An antibody Fv against small, acid-soluble spore protein H

A glutamate in a loop of small, acid-soluble spore protein H, from Bacillaceae, offers an antibody both a charged side chain and a stretch of backbone to pair with. Beside it lie loop asparagines and a strand surface of polar and nonpolar residues. All structures here are computer models, and the effects on binding are predicted from them rather than measured.

Target sequence: MRQEVIIIDIQRAQEIMNATNKINVHYRGIPVYLQEVHTNTKTATILPLDELNNEQVVDLDGLFETGP

Starting design: VH: EVQLVESGGGLVQPGGSLRLSCAASGFTFSSYTMHWVRQAPGKGLEWVASIRLFSGSTSYADSVKGRFTISADTSKNTAYLQMNSLRAEDTAVYYCARSGPIPTSGGSSAYAIIYWGQGTLVTVSS VL: DIQMTQSPSSLSASVGDRVTITCRASQSDLSSYAWYQQKPGKAPKLLIYSADKLQSGVPSRFSGSRSGTDFTLTISSLQPEDFATYYCQQTDLKHRIWTFGQGTKVEIK

Folding the sequences together gives this model.
Amino acid sequence: MRQEVIIIDIQRAQEIMNATNKINVHYRGIPVYLQEVHTNTKTATILPLDELNNEQVVDLDGLFETGP
Amino acid sequence: EVQLVESGGGLVQPGGSLRLSCAASGFTFSSYTMHWVRQAPGKGLEWVASIRLFSGSTSYADSVKGRFTISADTSKNTAYLQMNSLRAEDTAVYYCARSGPIPTSGGSSAYAIIYWGQGTLVTVSS
Amino acid sequence: DIQMTQSPSSLSASVGDRVTITCRASQSDLSSYAWYQQKPGKAPKLLIYSADKLQSGVPSRFSGSRSGTDFTLTISSLQPEDFATYYCQQTDLKHRIWTFGQGTKVEIK
Repeated sequence: MRQEVIIIDIQRAQEIMNATNKINVHYRGIPVYLQEVHTNTKTATILPLDELNNEQVVDLDGLFETGP
Repeated sequence: EVQLVESGGGLVQPGGSLRLSCAASGFTFSSYTMHWVRQAPGKGLEWVASIRLFSGSTSYADSVKGRFTISADTSKNTAYLQMNSLRAEDTAVYYCARSGPIPTSGGSSAYAIIYWGQGTLVTVSS
Repeated sequence: DIQMTQSPSSLSASVGDRVTITCRASQSDLSSYAWYQQKPGKAPKLLIYSADKLQSGVPSRFSGSRSGTDFTLTISSLQPEDFATYYCQQTDLKHRIWTFGQGTKVEIK
């Protein structure tokens, strides 16, 4: 199945964190919860949805939004 | 070894201010989240504030928002709690604490506190 | 804030007894859980993190479990040194708010 992926910049990442509806975010093909954006380093703290206690810090350009 | 040493507690009048310090050693300070947790005499634990040291991001309990500020000086490996507009109900032993790192390192969690200081007593009374 | 209801508030048991302490969170899908032991005049000590993972150096008689918003601490065979107050703790992973339960005082008969 082919899905459209959208690269997430700082502004979009902040919108995703503040959204009232769930927005699907992936890191290297793995669904993640976008917990925090670190604007000064252009990184984010993410939680894999199947391992919420495995907190990771990744570059924003590694995150992709997928459509519904 | 990890060490956390609080200082700055004491007696203060209602409406007054006090700054607590937490000197940390034995770990890479910037990889962690530091916390303040308090315990009123004979009462349970109450989380007060946290700071993610790699980003400076903070969070606060509702009971202290607008009155307390958590901060850190990474060059001194020291976290601080600035307490303003103090009330009698702020009387407690204040613990400095550290949870596990972010990114997660095996055998730990960023949302569980392994290391605690000895605590410093803050008394707010006339 | 998520409210944590910890029960019982106190209990008395004999050495060798199986002891169970329960916490119920009001709600949250994005949460992390821990259990602490505190003895009088001392800072708390971590027993269980991530709901069911035993902290290094903690005796294996301690265990944790979770079912939905209910989670339990079990001491399989109570020892004299287990006289203490026990706290559950939750972190709301979305808002990064930490909440402790009210505590359970365990007294050894």

Numbering is sequential along each chain. Binder residues are marked VH or VL, and unmarked residues belong to the target. At the start, the loop glutamate, Glu55, rests against CDR-H3. Gln35 and Glu36 meet VH Arg52 and VL Arg96, while VL Leu30 and VL Leu93 cover a nonpolar patch of Tyr33, Leu47 and Leu52.

The first mutant, VH T104A + VL R96S, decreases predicted affinity. VH Thr104 hydrogen-bonds to the Glu55 backbone, and VL Arg96 forms a salt bridge with Glu36. The changes remove a hydroxyl and a positive charge, either of which could matter, but the mutant cannot be placed reliably on the target.

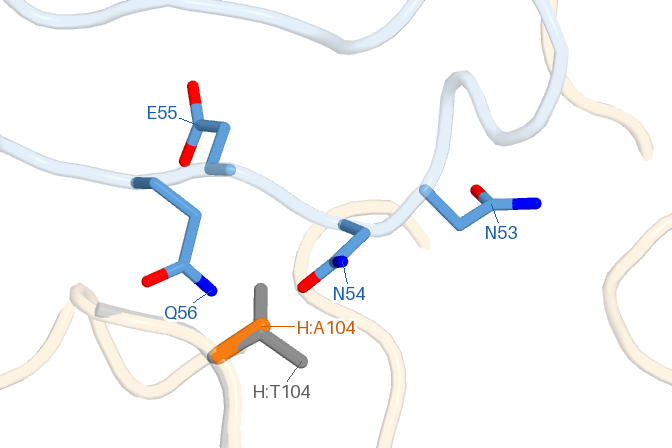
VH T104A, with the old side chain in gray, the new one in orange, and target Asn53, Asn54, Glu55 and Gln56 in blue. Only one of the repeated predictions is pictured each time, with dashes for its possible hydrogen bonds; the text follows the consensus of the predictions, so the two can differ.

Predicted affinity also decreases with VH F54L + P103Y + G107S. VH Phe54 lies against His38 and Val57, VH Pro103 against Gln56, and VH Gly107 has no lasting contact. Losing an aromatic ring in CDR-H2 or adding one in CDR-H3 may spoil the fit, although the new contacts are uncertain.

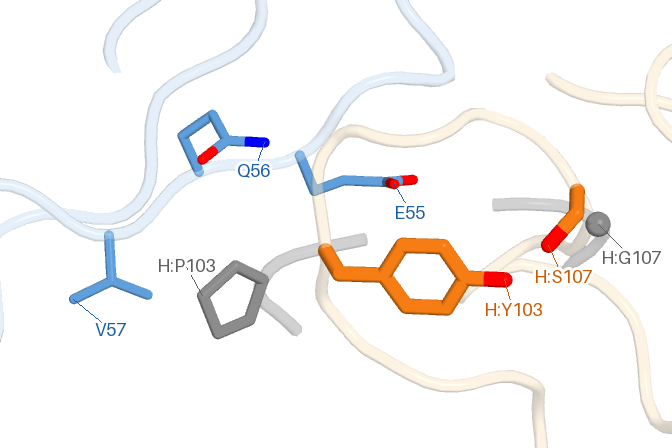
VH P103Y + G107S, overlaid on the earlier pose, near Glu55, Gln56 and Val57.

With VH P103G + VL L30M, predicted affinity increases. VH Gly103 trades proline's contact with Gln56 for a backbone-to-backbone hydrogen bond with Glu55, plausibly helped by glycine's flexibility and free amide. VL Met30 covers Tyr33 and Leu52 as leucine does. Nearby, VH Ser108 settles against Asn53 and VH Thr104 loses its packing against Asn54. Both changes are carried forward.

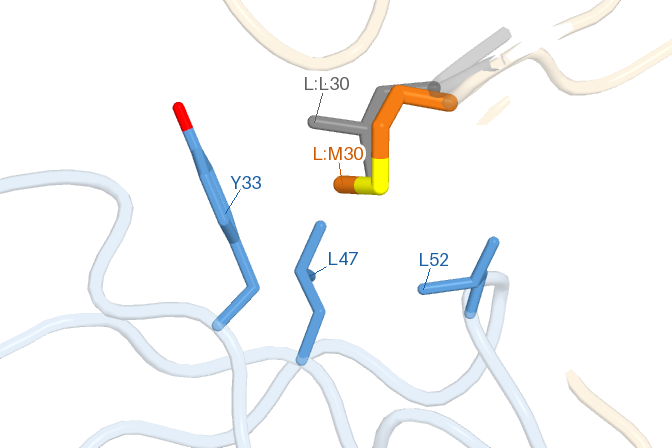
VL L30M beside Tyr33, Leu47 and Leu52.

Adding VH S55T + VH S105G + VL S32L increases predicted affinity again. VL Leu32 replaces a hydrogen bond to Asn53 with packing against Leu52 and Asn53, which may extend the nonpolar cover. VH Thr55 keeps serine's contact with His38, and VH position 105 stays clear of the target. VH Arg52 now leans on Glu55 and VH Ala110 pairs with the Asn53 backbone, while packing is lost between VH Phe54 and His38, VH Ser108 and Asn53, and VL Lys94 and Tyr33. This becomes the best design so far and the basis of the next mutant.

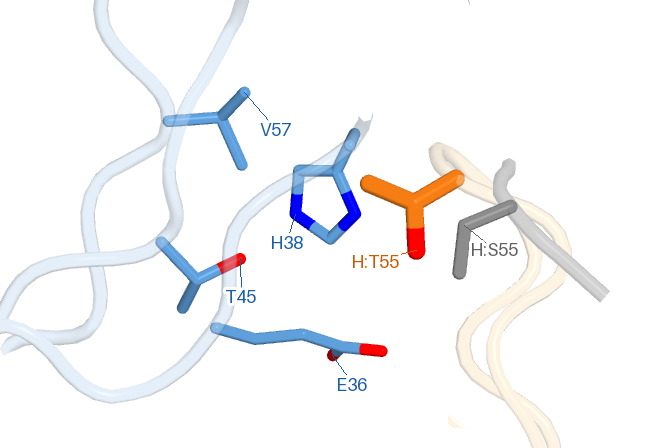
VH S55T with Glu36, His38, Thr45 and Val57.

VH S57T + I102P decreases predicted affinity. VH Ser57 hydrogen-bonds to Glu36, whereas threonine only grazes it, and VH Pro102 touches Glu55 as isoleucine does. VH Thr55 picks up a bond to Glu36, but this may not repay the loss of others, including VH Arg52 to Gln35 and VH Ala110 to Asn53.

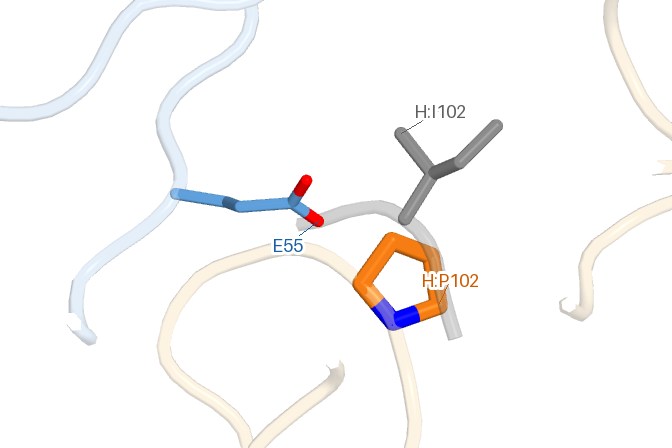
VH I102P beside Glu55, with the old binder overlaid on the new pose.

For VH I102L + VH G103N + VH S109A + VL L93I, predicted affinity decreases sharply. VH Leu102 and VH Asn103 keep the Glu55 contacts, the asparagine also bonds to the Val57 backbone, and VL Ile93 adds Tyr33 to its neighbors. The cost probably lies elsewhere: VH Ala109 lacks serine's hydrogen bond to Asn53, and VH Arg52 loses its bonds to Gln35 and Glu36.

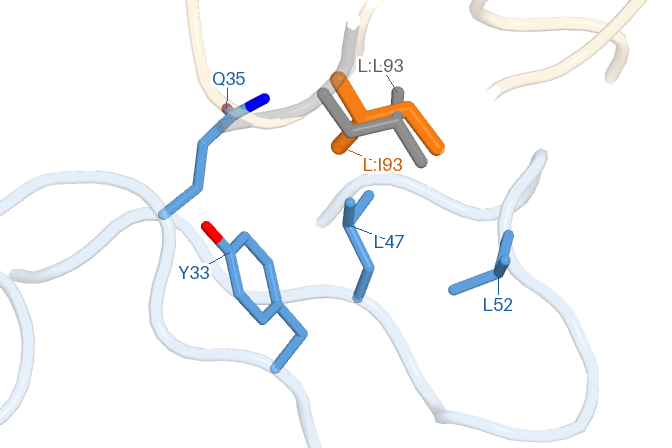
VL L93I among Tyr33, Gln35, Leu47 and Leu52.

VH R52G + VH G103K + VH S108I + VL Y49G brings a large decrease in predicted affinity and no dependable model. VH Ser108 and VL Tyr49 only brush Asn53, but VH Arg52 links Gln35, Glu36 and Glu55. Removing that side chain is a likely cause, and lysine may also disturb the backbone pairing of VH Gly103.

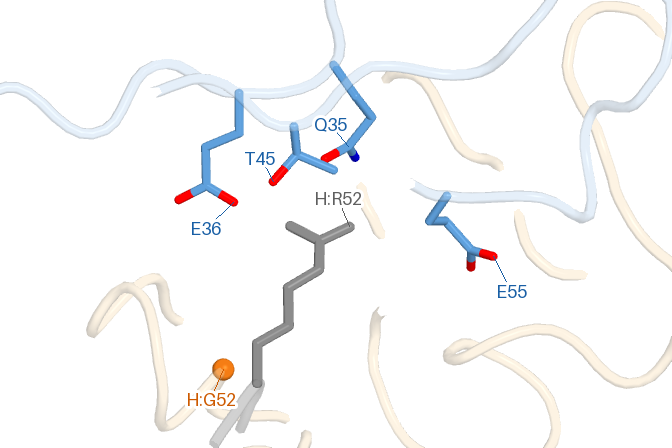
VH R52G with Gln35, Glu36, Thr45 and Glu55.

Predicted affinity decreases steeply with VH R52I + VH S57D + VH S108D + VL R96G. Both arginines that pair with Glu36 disappear, and aspartates replace serines next to Glu36 and Asn53. The binding geometry is unresolved, but an acidic site would be expected to repel this more negative surface.

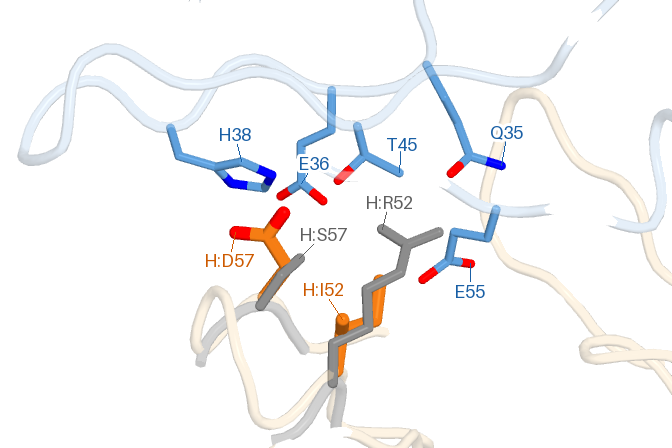
VH R52I + S57D, overlaid on the earlier pose, near Gln35, Glu36, His38 and Glu55.

VH G106N + I114Y leaves predicted affinity about the same. Neither CDR-H3 position holds a stable contact before or after, which fits the result. The changes are not kept.

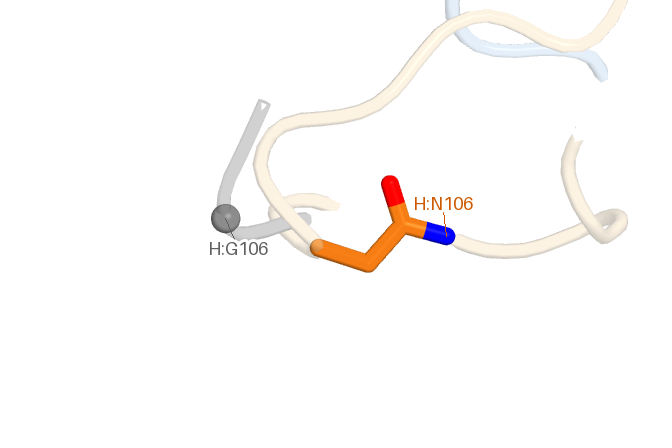
VH G106N, with the old binder overlaid on the new pose and no target residue near enough to draw.

In VH G103R + VH T104S + VL L93Y + VL R96E, predicted affinity decreases greatly. The original VH residues hydrogen-bond to Glu55 and Asn54, and VL Leu93 fits against Leu47 and Leu52. No trustworthy structure emerges, but turning a salt-bridge partner of Glu36 into another glutamate suggests repulsion, and tyrosine may crowd the leucines.

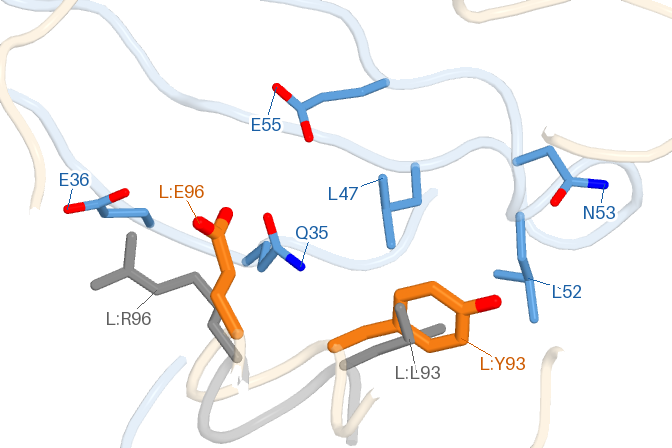
VL L93Y + R96E, overlaid on the earlier pose, near Gln35, Glu36, Leu47 and Leu52.

The mutant VH G103P + VH A110V + VL L93M + VL R96I also shows a large decrease in predicted affinity. Every position gives something up. VH Pro103 and VH Val110 lose the backbone bonds to Glu55 and Asn53, VL Met93 loses Leu52, and VL Ile96 still touches Gln35 but has no charge to offer Glu36.

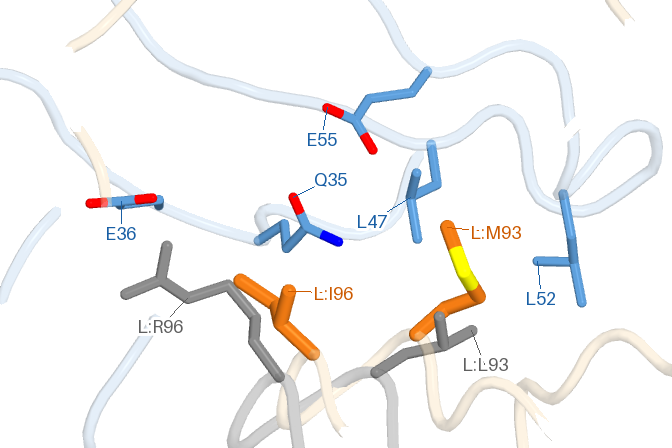
VL L93M + R96I with Gln35, Glu36, Leu47 and Leu52.

VH R52Y + VL L32S + VL S50Y strongly decreases predicted affinity, leaving the pose in doubt. Tyrosine cannot reproduce the salt bridges of VH Arg52. Serine offers Leu52 less nonpolar surface than VL Leu32, and a bulky ring may not preserve the hydrogen bond from VL Ser50 to Asn53.

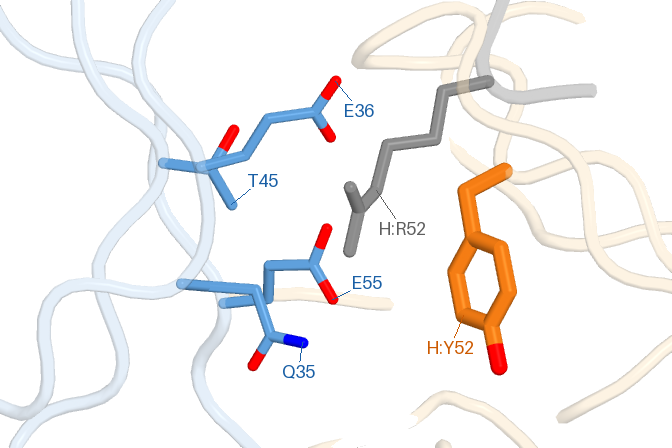
VH R52Y near Gln35, Glu36, Thr45 and Glu55.

With VL M30Y + L32N + Y49H + S50L, predicted affinity decreases. VL Tyr30 keeps Tyr33 but leaves Leu52, and VL Asn32 bonds to the Leu52 backbone instead of packing there. VL Leu50 touches Asn53 without serine's hydrogen bond, and VL His49 loses a faint contact with it. Uncovering Leu52 is one plausible cost.

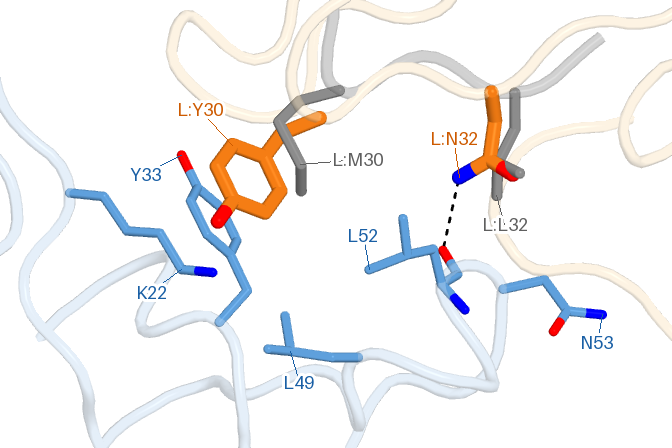
VL M30Y + L32N with Tyr33, Leu52, Asn53 and their neighbors.

VL Y49F + K94P decreases predicted affinity as well. VL Phe49 drops a marginal contact with Asn53, while VL Pro94 rests on Tyr33, where lysine only skims Met17 and Tyr33. These small differences do not explain the result.

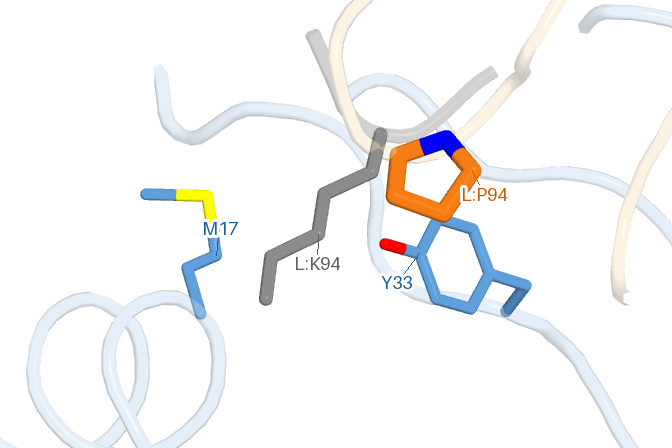
VL K94P beside Met17 and Tyr33.

Predicted affinity decreases markedly for VH S108L + VH S109D + VL L93F. The VH positions retain their contacts with Asn53, and VL Phe93 keeps leucine's partners while adding Tyr33. Yet VH Arg52 again loses its bonds to Gln35 and Glu36, suggesting that a locally acceptable change can upset polar contacts elsewhere.

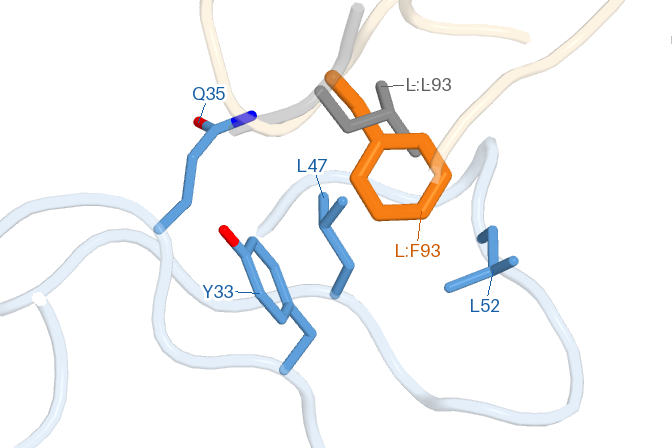
VL L93F among Tyr33, Gln35, Leu47 and Leu52.

VL L32F + L93M produces a steep decrease in predicted affinity and no reliable placement. Both original leucines touch Leu52. Since the replacements are also nonpolar, shape appears to matter at this patch.

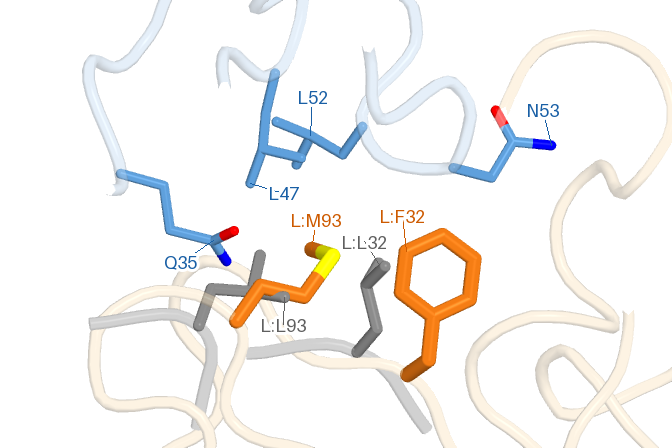
VL L32F + L93M with Gln35, Leu47, Leu52 and Asn53.

For VH F54W + VL L93I, predicted affinity decreases sharply, and the new contacts cannot be established. Tryptophan may be too large where VH Phe54 meets Val57. Isoleucine branches nearer the backbone than VL Leu93 and may sit less well by Leu47 and Leu52.

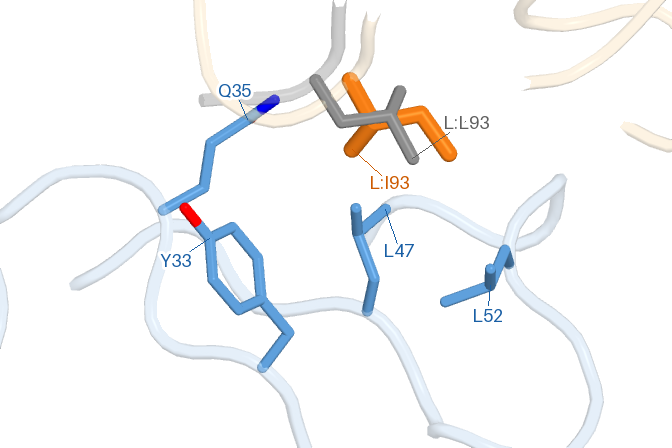
VL L93I with Tyr33, Gln35, Leu47 and Leu52.

VH F54Y + I102P + G106N + A110P increases predicted affinity. VH Tyr54 keeps the Val57 contact and adds packing and a hydrogen bond to Glu55, a natural role for its hydroxyl. VH Pro102 stays against Glu55, VH Asn106 has no lasting contact, and VH Pro110 gives up alanine's backbone bond to Asn53 and only grazes Glu55. VL Lys94 regains Tyr33, while VH Arg52 loses its packing on Glu55 but keeps the salt bridge. The tyrosine and a stiffer CDR-H3 may both help, though neither is tested alone. All four changes are kept.

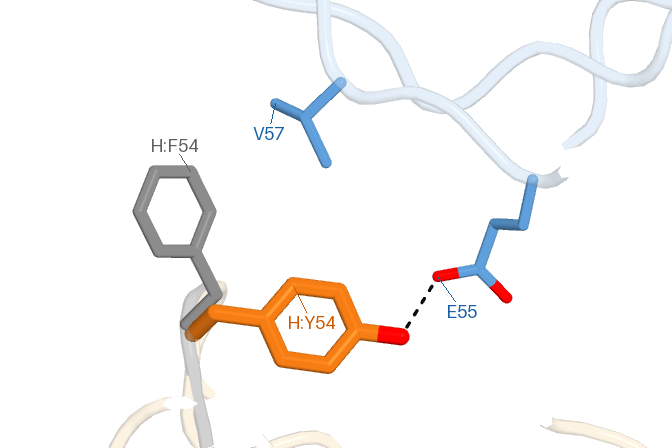
VH F54Y beside Glu55 and Val57.

This is the best design overall, carrying VH F54Y + S55T + I102P + P103G + S105G + G106N + A110P and VL L30M + S32L. Its predicted affinity is far above that of the start, and its interface is modelled with moderate confidence.

Final design: VH: EVQLVESGGGLVQPGGSLRLSCAASGFTFSSYTMHWVRQAPGKGLEWVASIRLYTGSTSYADSVKGRFTISADTSKNTAYLQMNSLRAEDTAVYYCARSGPPGTGNGSSPYAIIYWGQGTLVTVSS VL: DIQMTQSPSSLSASVGDRVTITCRASQSDMSLYAWYQQKPGKAPKLLIYSADKLQSGVPSRFSGSRSGTDFTLTISSLQPEDFATYYCQQTDLKHRIWTFGQGTKVEIK

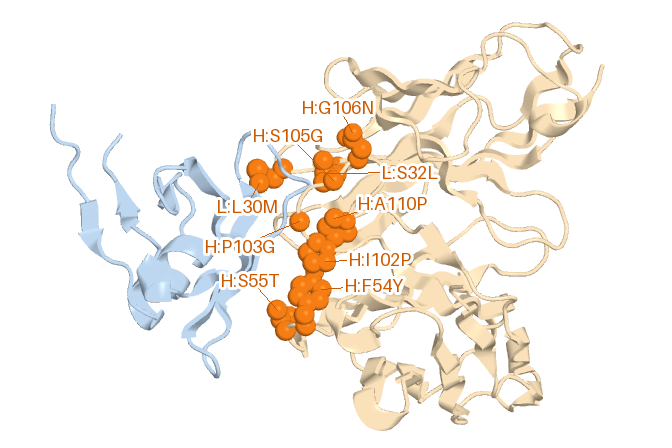
The final complex, with the target in pale blue, the binder in pale orange, and side chains that differ from the start as orange spheres.

Because the changes come in groups, the preferences at single positions are inferences. The predictions favor positive charge facing the target's glutamates, with VH Arg52 bridging Glu36 and Glu55 and VL Arg96 also meeting Glu36. Hydroxyl groups complete the network: VH Ser57 at Glu36, VH Tyr54 and VH Tyr111 at Glu55, and VH Ser109 and VL Ser50 at Asn53. Glycine at VH position 103 suits pairing with the Glu55 backbone. Over Tyr33, Leu47 and Leu52, the favored side chains are nonpolar and nonaromatic, namely VL Met30, VL Leu32 and VL Leu93.

The predictions disfavor removing either arginine, adding acidic residues near Glu36, and placing polar or aromatic side chains over Leu52. They also argue against replacing VL Leu93, even conservatively, since every mutant that does so shows a large decrease in predicted affinity.